# Editing a minibinder against the thioesterase YigI

The target was the medium/long-chain acyl-CoA thioesterase YigI from Bacillaceae.

Target sequence: MQEELHKLLDEVLKTADEEEVISIRQLLNGVKRKQNNLNESIIGGIFAMDKSTVDGNFTISIPITEVTHNSLKIVHGGVTATLVDTAMGTLANMMLPEGYGAVTTNLTVHYVSPGVGEELFASASIVHKGTKTMVVEGKVTNSSGKLVAHSTGSFFIFEKK

Starting binder: SPQKQLKIKLEVALNVLKKARAEGNKKAAKSYKKQLKRVYKEWKSKYGDAEPDLLADVEKALQ

Modelled complex:
Amino acid sequence: MQEELHKLLDEVLKTADEEEVISIRQLLNGVKRKQNNLNESIIGGIFAMDKSTVDGNFTISIPITEVTHNSLKIVHGGVTATLVDTAMGTLANMMLPEGYGAVTTNLTVHYVSPGVGEELFASASIVHKGTKTMVVEGKVTNSSGKLVAHSTGSFFIFEKK
Amino acid sequence: SPQKQLKIKLEVALNVLKKARAEGNKKAAKSYKKQLKRVYKEWKSKYGDAEPDLLADVEKALQ
Repeated sequence: MQEELHKLLDEVLKTADEEEVISIRQLLNGVKRKQNNLNESIIGGIFAMDKSTVDGNFTISIPITEVTHNSLKIVHGGVTATLVDTAMGTLANMMLPEGYGAVTTNLTVHYVSPGVGEELFASASIVHKGTKTMVVEGKVTNSSGKLVAHSTGSFFIFEKK
Repeated sequence: SPQKQLKIKLEVALNVLKKARAEGNKKAAKSYKKQLKRVYKEWKSKYGDAEPDLLADVEKALQ
């Protein structure tokens, strides 16, 4: 298994251009992030997701890199959706007591401008929190503050057994 | 880091309470105050008086 992986890496590196080498390094560093943090997902690590607050709002940032690009060299719409879903879902789960979780029941993403620049930031805020449902709003902006996407998500609240 | 994660949770809990109060949503504010109190107790237990400016804002909101 490990020898096959080394051989595959050697084959890839034989013809890789600079951007491909940088992308491989990002993917490997993403796995290392998970190895060093049990709460990290591979997707979160690969995209280098960084959690913070901005003006009190829960926020997740990612760098815009070749790993995030679509064929037009802008951030892939699926990456933008993953980022904002993660921000909204993480906020939804933070709002629940021990023994409860939230699962996405609807995700709507409206893409209003291309994802370009150095970083994307997805912020989330609670629109409604009931006993069984939450509605969460998400916004994705780039480093210049331009709105890239607006999102809403609905979540079902369940008791963990 | 675990400390950074709990700091984020504390900041978020404070913000949703402030927002509910600003909107006049007394039912949500009551619920969010309970949540802020639980997160604050966990912070004090694990990290004491670290982040004193944040703690001052939290303690004011819990009065």

Every structure here, and every gain, loss or neutral effect, was computed rather than measured.

## The first helix and the target's strands

The takeaway for the first mutant, K19Y, was that predicted binding deteriorated sharply from the starting design. Lys19, on the binder's first helix, had only grazed the target's Ser125, yet with tyrosine there the binder could not be placed reliably. So slight a contact does not explain the loss, though a rigid ring may have fitted poorly where a flexible chain had sat. The starting design remained the running best.

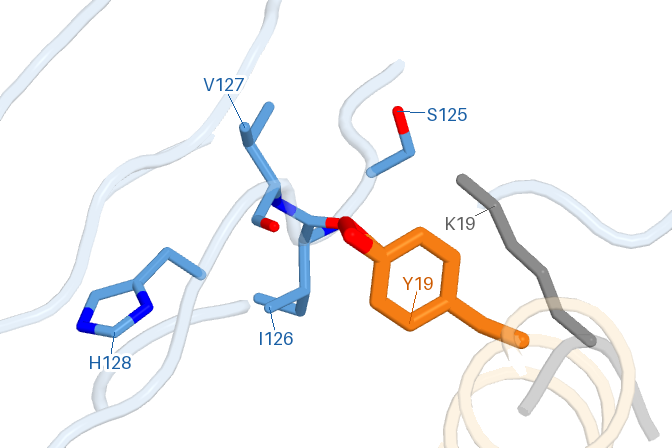
K19Y near target Ser125, Ile126, Val127 and His128, with the old side chain gray, the new one orange and target residues blue. Only one of the repeated predictions is pictured each time, with dashes for its possible hydrogen bonds; the text counts only contacts that most of the models share.

With E11K+R38K, the modelled complex stayed about as stable as before. The binder's Lys11 still lay against target Thr53 but lacked the hydrogen bond that glutamate had made. On the binder's second helix, Lys38 formed a salt bridge to target Glu98, where arginine had found no steady partner. Binder Tyr32 also met target Lys129, while binder Lys4 lost its hydrogen bond to the backbone of target Lys51. Gains and losses may have cancelled, and neither edit was kept.

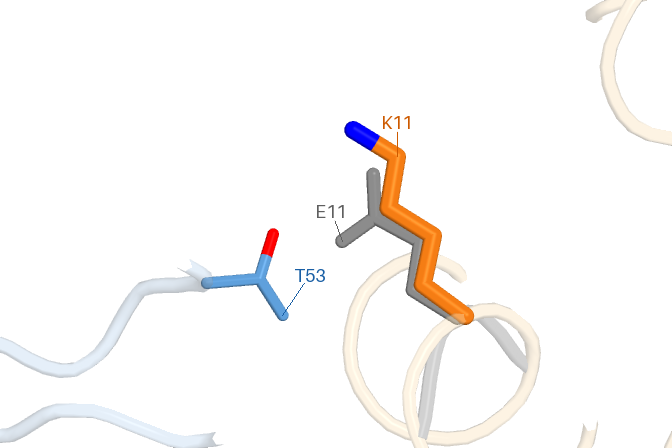
E11K beside target Thr53.

What E11F+Y32L produced was weaker predicted binding. The binder's Phe11 rested on target Thr53 and Gly56 without the former hydrogen bond, and its Leu32 touched target Met95 as tyrosine had. New contacts appeared with target Met94, Leu96 and Lys129, while binder Lys4 again lost its backbone bond. These shifts do not single out either edit, and they show that added contacts need not mean a better design.

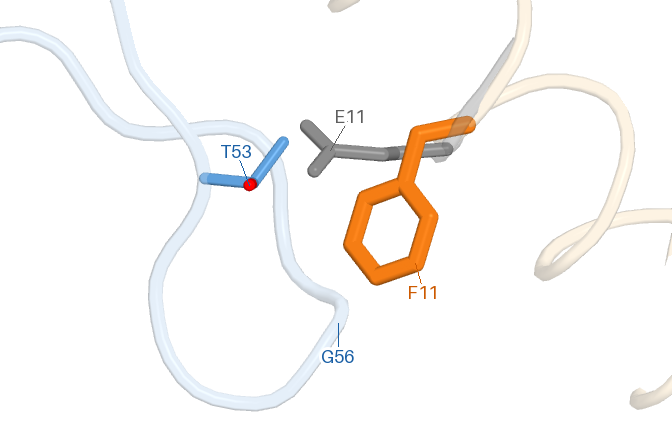
E11F with target Thr53 and Gly56.

The K4E+E11K mutant's computed grip on the target was looser than that of the running best. Binder Lys4 had paired with target Asp50 and bonded to the Lys51 backbone, but glutamate did neither, and binder Ile8 slipped off target Ser52. Lys11 again simply leaned on target Thr53. Since E11K had been tolerated alongside R38K, suspicion falls on placing a negative charge near the target's Asp50, although K4E was never tried alone.

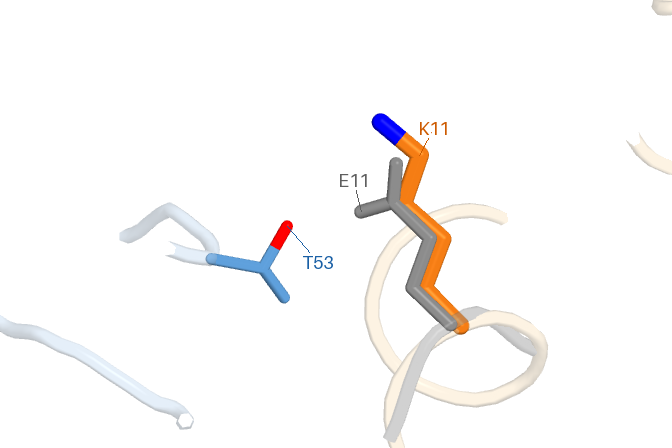
The E11K edit next to target Thr53.

For K4R+E11Q+S31R, the upshot was a decline in predicted binding. The binder's Arg4 preserved the links to target Asp50 and Lys51, and its Gln11 preserved those to target Thr53. On the second helix, Arg31 brushed target Lys129, where serine had made no lasting contact. Repulsion between those positive side chains is a plausible cause, but this mutant did not isolate it.

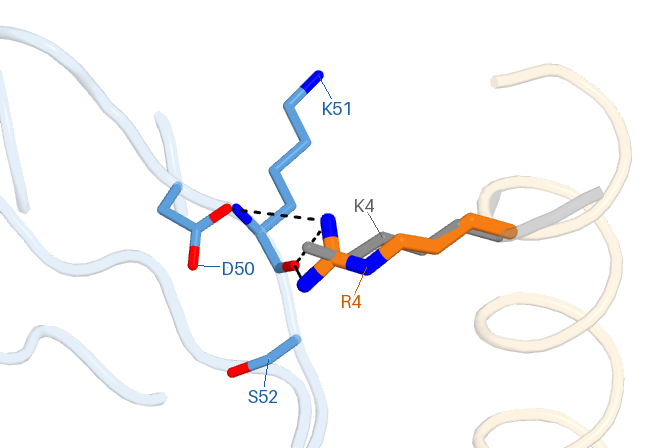
K4R alongside target Asp50, Lys51 and Ser52.

Owing to K19M, the modelled complex weakened. Methionine, which resembles lysine in shape but has no charge, lost even the faint touch on target Ser125. Both uncharged replacements at binder position 19 had now fared badly, suggesting that the amino group mattered in a way the contacts did not reveal.

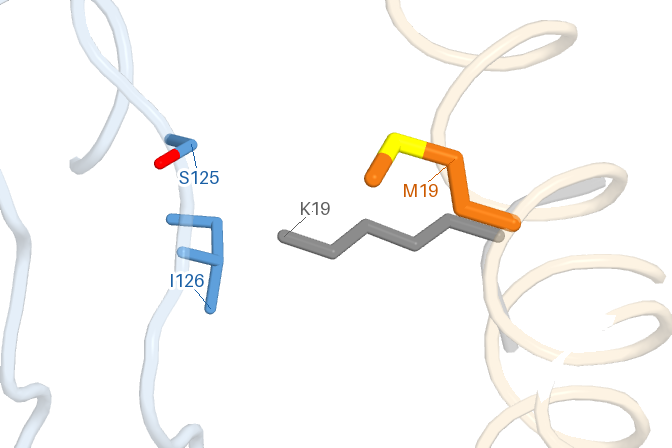
K19M near target Ser125 and Ile126.

What came of K4Q+N15P was far weaker predicted binding. The binder's Asn15 had hydrogen-bonded to target Asn57 and the backbone of Gly56, whereas proline merely sat against Gly56. Binder Gln4 also gave up the links to target Asp50 and Lys51. New second-helix contacts with target Leu96 and Lys129 did not compensate. Proline lacks a backbone NH and tends to bend helices, so it may have added strain to the loss of polar contacts.

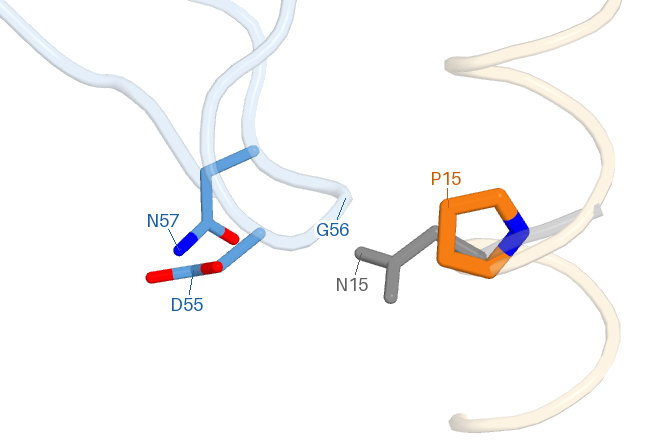
N15P with target Asp55, Gly56 and Asn57.

## Around the target's Met94, Met95 and Thr53

The Y32A mutant's expected grip was hardly tighter or looser than before. Removing the ring ended this position's contact with target Met95, and binder Lys4 lost its backbone bond, but binder Lys9 and Arg38 settled against target Met94 and Pro97, respectively. Either the tyrosine had contributed little or the new contacts made up for it. The edit was not carried forward.

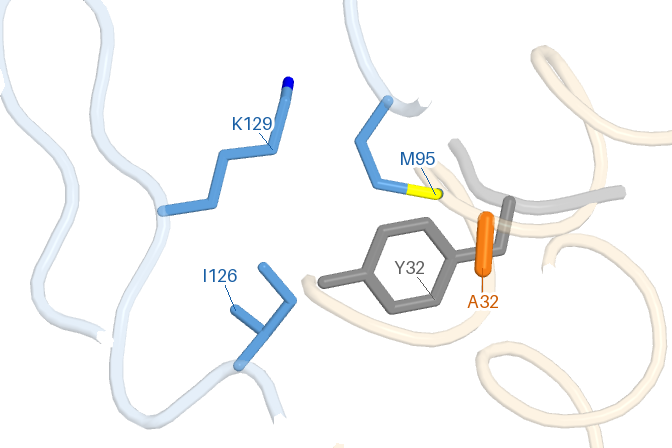
Y32A among target Met95, Ile126 and Lys129.

The takeaway for K9R+N15K+Q35E was that predicted binding held steady. Binder Arg9, like the lysine before it, only skimmed target Met94. Lys15 stayed against target Gly56 and traded the asparagine's hydrogen bonds for a bond to the backbone of target Asp55. Glu35 remained on target Met95 but lost the bond to the Met94 backbone, as expected of a side chain with no hydrogen to donate. Fresh first-helix contacts with target Thr53 and Ile126 may have balanced this, and the running best was unchanged.

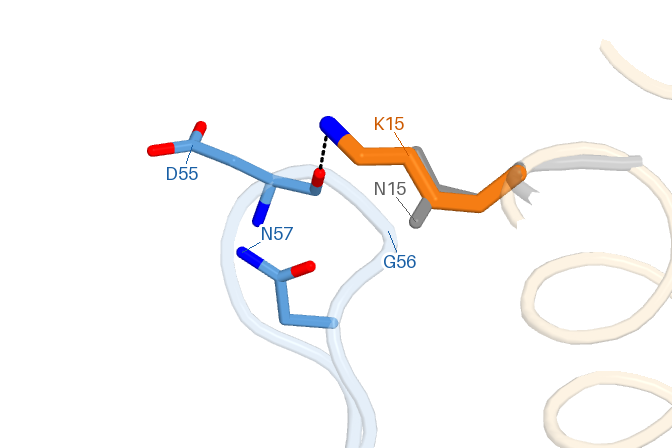
N15K beside target Asp55, Gly56 and Asn57.

Owing to E11Y+V12G, the complex was predicted to weaken greatly, and no trustworthy bound arrangement emerged. Binder Val12 had nestled against target Phe58 and Met94, and Glu11 had bonded to target Thr53. Glycine offers that hydrophobic patch no side chain and also destabilizes helices, making it a likely contributor, though the tyrosine cannot be cleared.

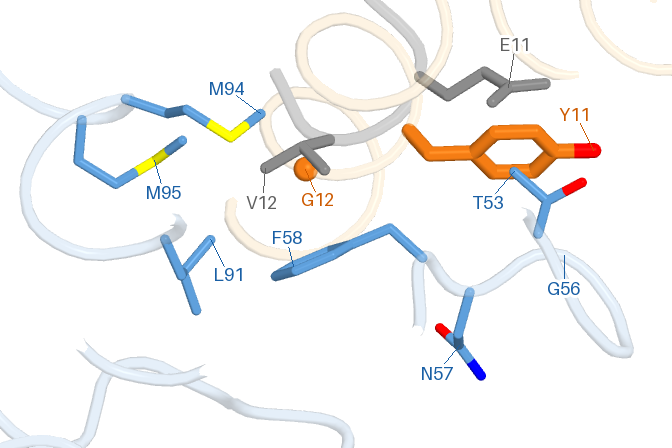
E11Y+V12G with target residues including Thr53, Phe58, Leu91 and Met94.

What E11L produced was essentially unaltered binding in the prediction, and it was not kept. Leucine lay against target Thr53 without hydrogen bonding. Binder Lys9 and Arg38 picked up target Met94 and Pro97, and binder Lys4 lost its backbone bond. This single edit suggested that the hydrogen bond from position 11 was dispensable.

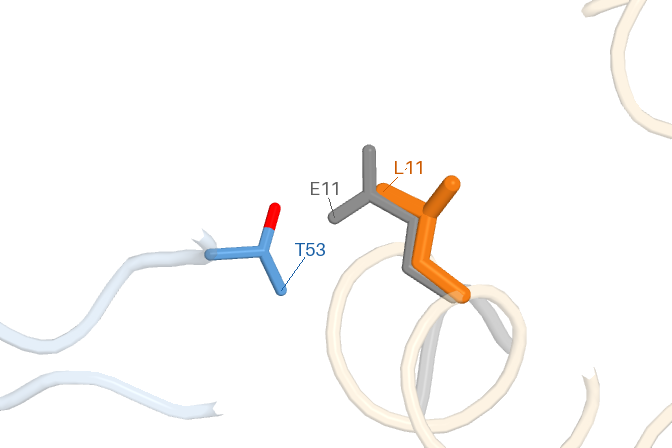
E11L next to target Thr53.

The Y32F mutant's predicted grip was tighter than before, and it became the running best. Tyrosine had rested on target Met95, whereas the binder's Phe32 lay against target Ile126 and Lys129. Binder Ser31 gained a hydrogen bond to target Lys129, Gln35 bonded to the backbone of target Leu96, and Lys9 met target Met94. The gain came even though binder Lys4 let go of target Asp50 and Lys51. Shedding the hydroxyl probably let the ring settle better against the isoleucine and the lysine's hydrocarbon stem, a fit that leucine and alanine had not found.

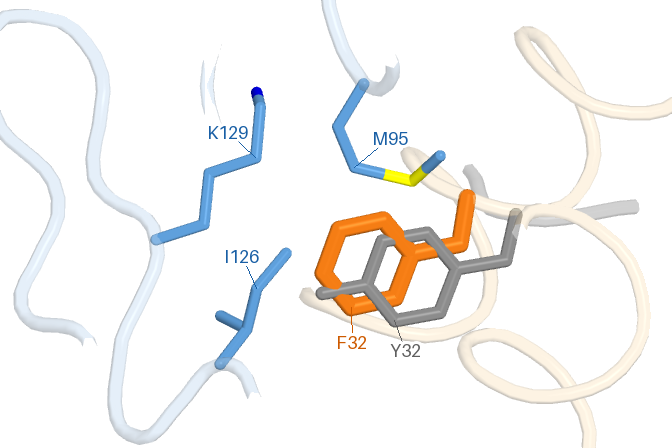
Y32F with target Met95, Ile126 and Lys129.

For E11S, made on the Y32F background, the upshot was little change in computed binding. The short serine lost the hydrogen bond to target Thr53 and scarcely reached that residue, further evidence that binder position 11 contributed little. The running best retained Glu11.

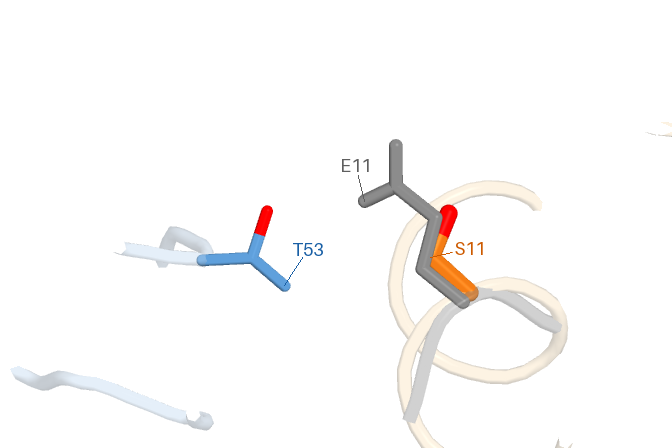
E11S near target Thr53.

## Both helices along the target's hydrophobic patch and its rim

With V12L+Q35L, the modelled complex weakened severely. Binder Leu12 kept the contacts with target Phe58 and Met94 and extended to Thr53. Leu35 stayed on target Met95 but could not bond to the Met94 and Leu96 backbones. Binder Lys4 regained target Asp50, but Phe32 left target Ile126 and Ser31 lost its bond to target Lys129. The larger residue at position 12 may have propped the binder out of position, although the two edits were not separated.

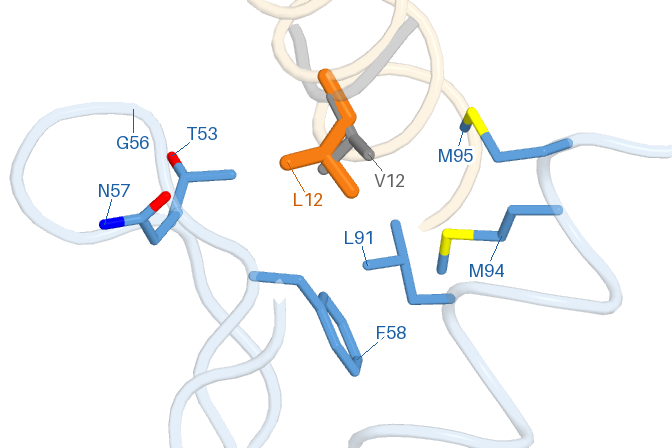
V12L among target residues including Thr53, Phe58, Leu91 and Met94.

What L17V+Q35I produced was tighter predicted binding, and both edits entered the running best. Binder Ile35 gave up the glutamine's backbone bonds but spread across target Met95, Leu96 and Pro97. Binder Ala13 reached target Met95, and Lys19 switched its hydrogen bond from target Asn57 to the Ile126 backbone. Meanwhile binder Ser31 and Arg38 lost their holds on target Lys129 and Pro97. A well-fitting hydrophobic side chain apparently could replace the polar bonds at position 35. Position 17 had no steady target contact before or after, but an indirect effect of L17V remains possible.

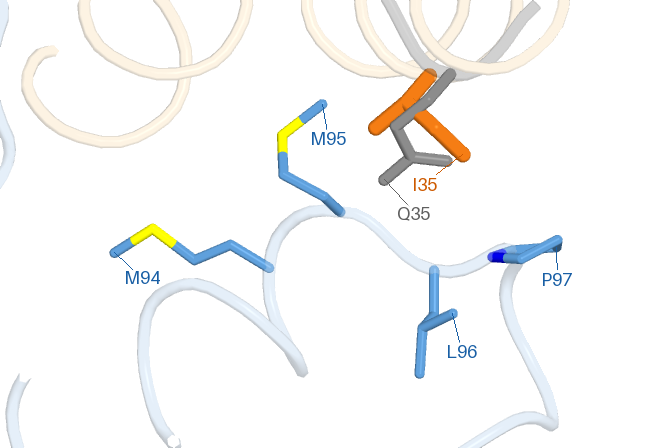
Q35I beside target Met94, Met95, Leu96 and Pro97.

The V16A mutant's modelled grip was looser than that of the new running best. Binder Val16 had spanned target Met95 and Ile126, while alanine hardly reached Met95. Binder Lys19 also lost its bond to the target's Ile126 backbone, and a restored bond from binder Ser31 to target Lys129 did not make up the difference. The valine's extra methyl groups evidently filled useful hydrophobic space.

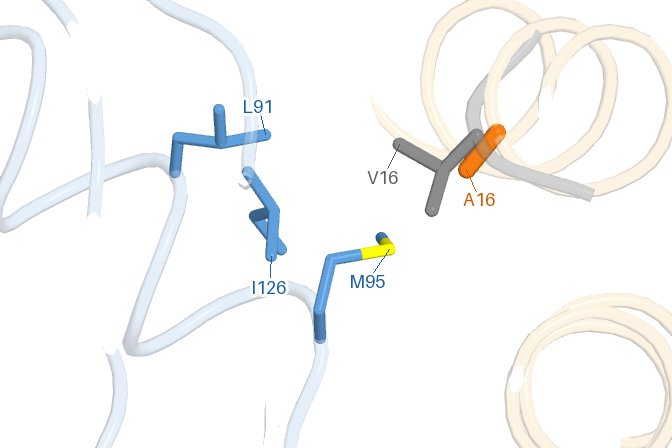
V16A with target Leu91, Met95 and Ile126.

The takeaway for V12A+N25D+S31D was that predicted binding improved, and all three edits were carried forward. Binder Asp31 formed a salt bridge with target Lys129, which serine had only brushed. That fits the earlier decline in the mutant with arginine here. Ala12 exchanged valine's firm contact with target Phe58 and Met94 for light touches on these and on Thr53, Gly56, Leu91 and Met95, perhaps letting the helix seat more comfortably. Position 25, in the binder's loop, had no steady target contact in either form. No single edit can be given the credit.

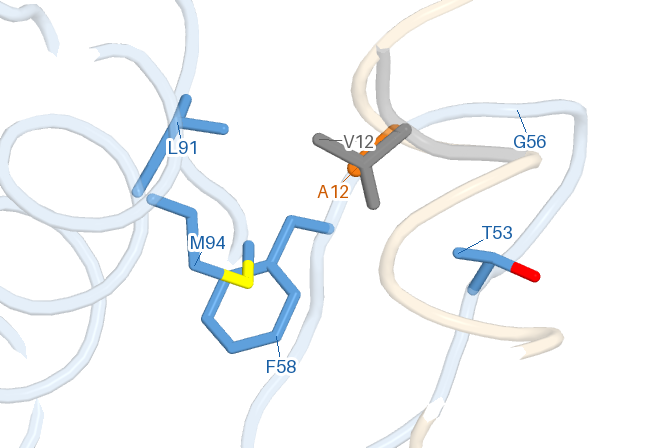
V12A among target Thr53, Gly56, Phe58, Leu91 and Met94.

Owing to A12K+N15Y+R38H, the computed complex weakened drastically, and the binder had no dependable placement. Its Ala12 had faced the hydrophobic patch, Asn15 had bonded to target Gly56 and Asn57, and Arg38 had leaned on target Glu98. A long, charged lysine probably suited that patch poorly, and tyrosine may have crowded the target's Gly56 loop, but there were no reliable new contacts to confirm either idea.

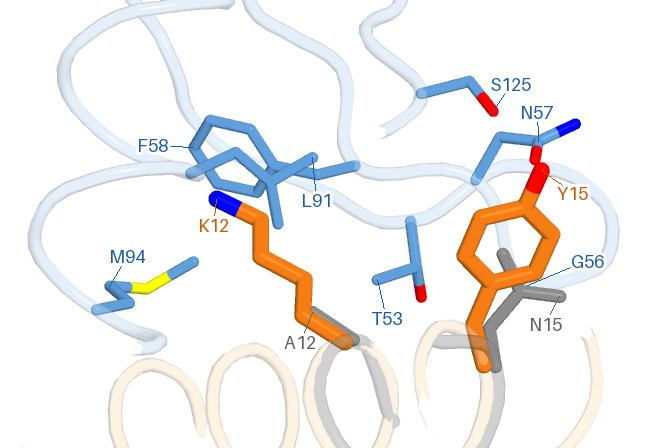
A12K+N15Y laid onto the earlier design's pose, with target residues including Gly56, Asn57, Phe58 and Met94.

## The whole interface

The best design overall carried V12A+L17V+N25D+S31D+Y32F+Q35I. It was predicted to bind far better than the start, with a confidently modelled interface.

Final sequence: SPQKQLKIKLEAALNVVKKARAEGDKKAAKDFKKILKRVYKEWKSKYGDAEPDLLADVEKALQ

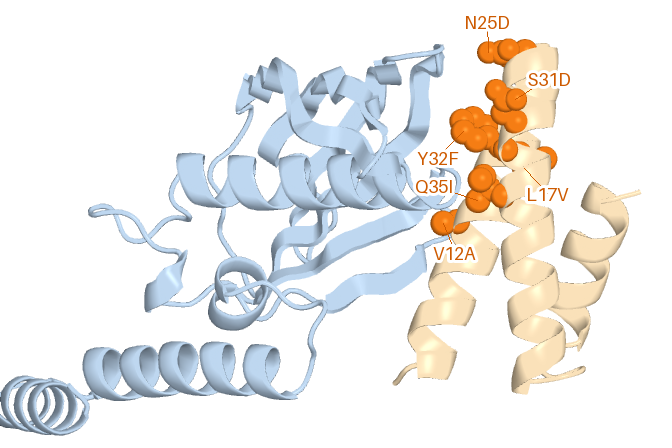
The final complex, with the target pale blue, the binder pale orange and side chains that differ from the start as orange spheres.

The predictions favor a binder that covers the target's Met95, Ile126 and neighboring loop with well-fitted hydrophobic side chains: valine at position 16, phenylalanine at 32 and isoleucine at 35, supported by Ala13. Binder Ile8 and Lys9 extend that surface to target Phe58 and Met94. Position 12 appears to need something small and nonpolar, alanine or valine, since mutants carrying glycine, leucine or lysine there all fared far worse, albeit alongside other edits.

Around the rim, the predictions favor binder Lys19 for the backbone of target Ile126, an acidic residue at 31 facing target Lys129, a hydrogen-bond donor such as Asn15 at the target's Gly56 loop and, less certainly, a positive residue at 4 near target Asp50. Binder position 11 is fairly permissive, though both mutants with an aromatic ring there declined. The predictions argue against shrinking Val16, making position 19 uncharged, putting proline or glycine in the first helix, and facing the target's Asp50 or Lys129 with a like charge.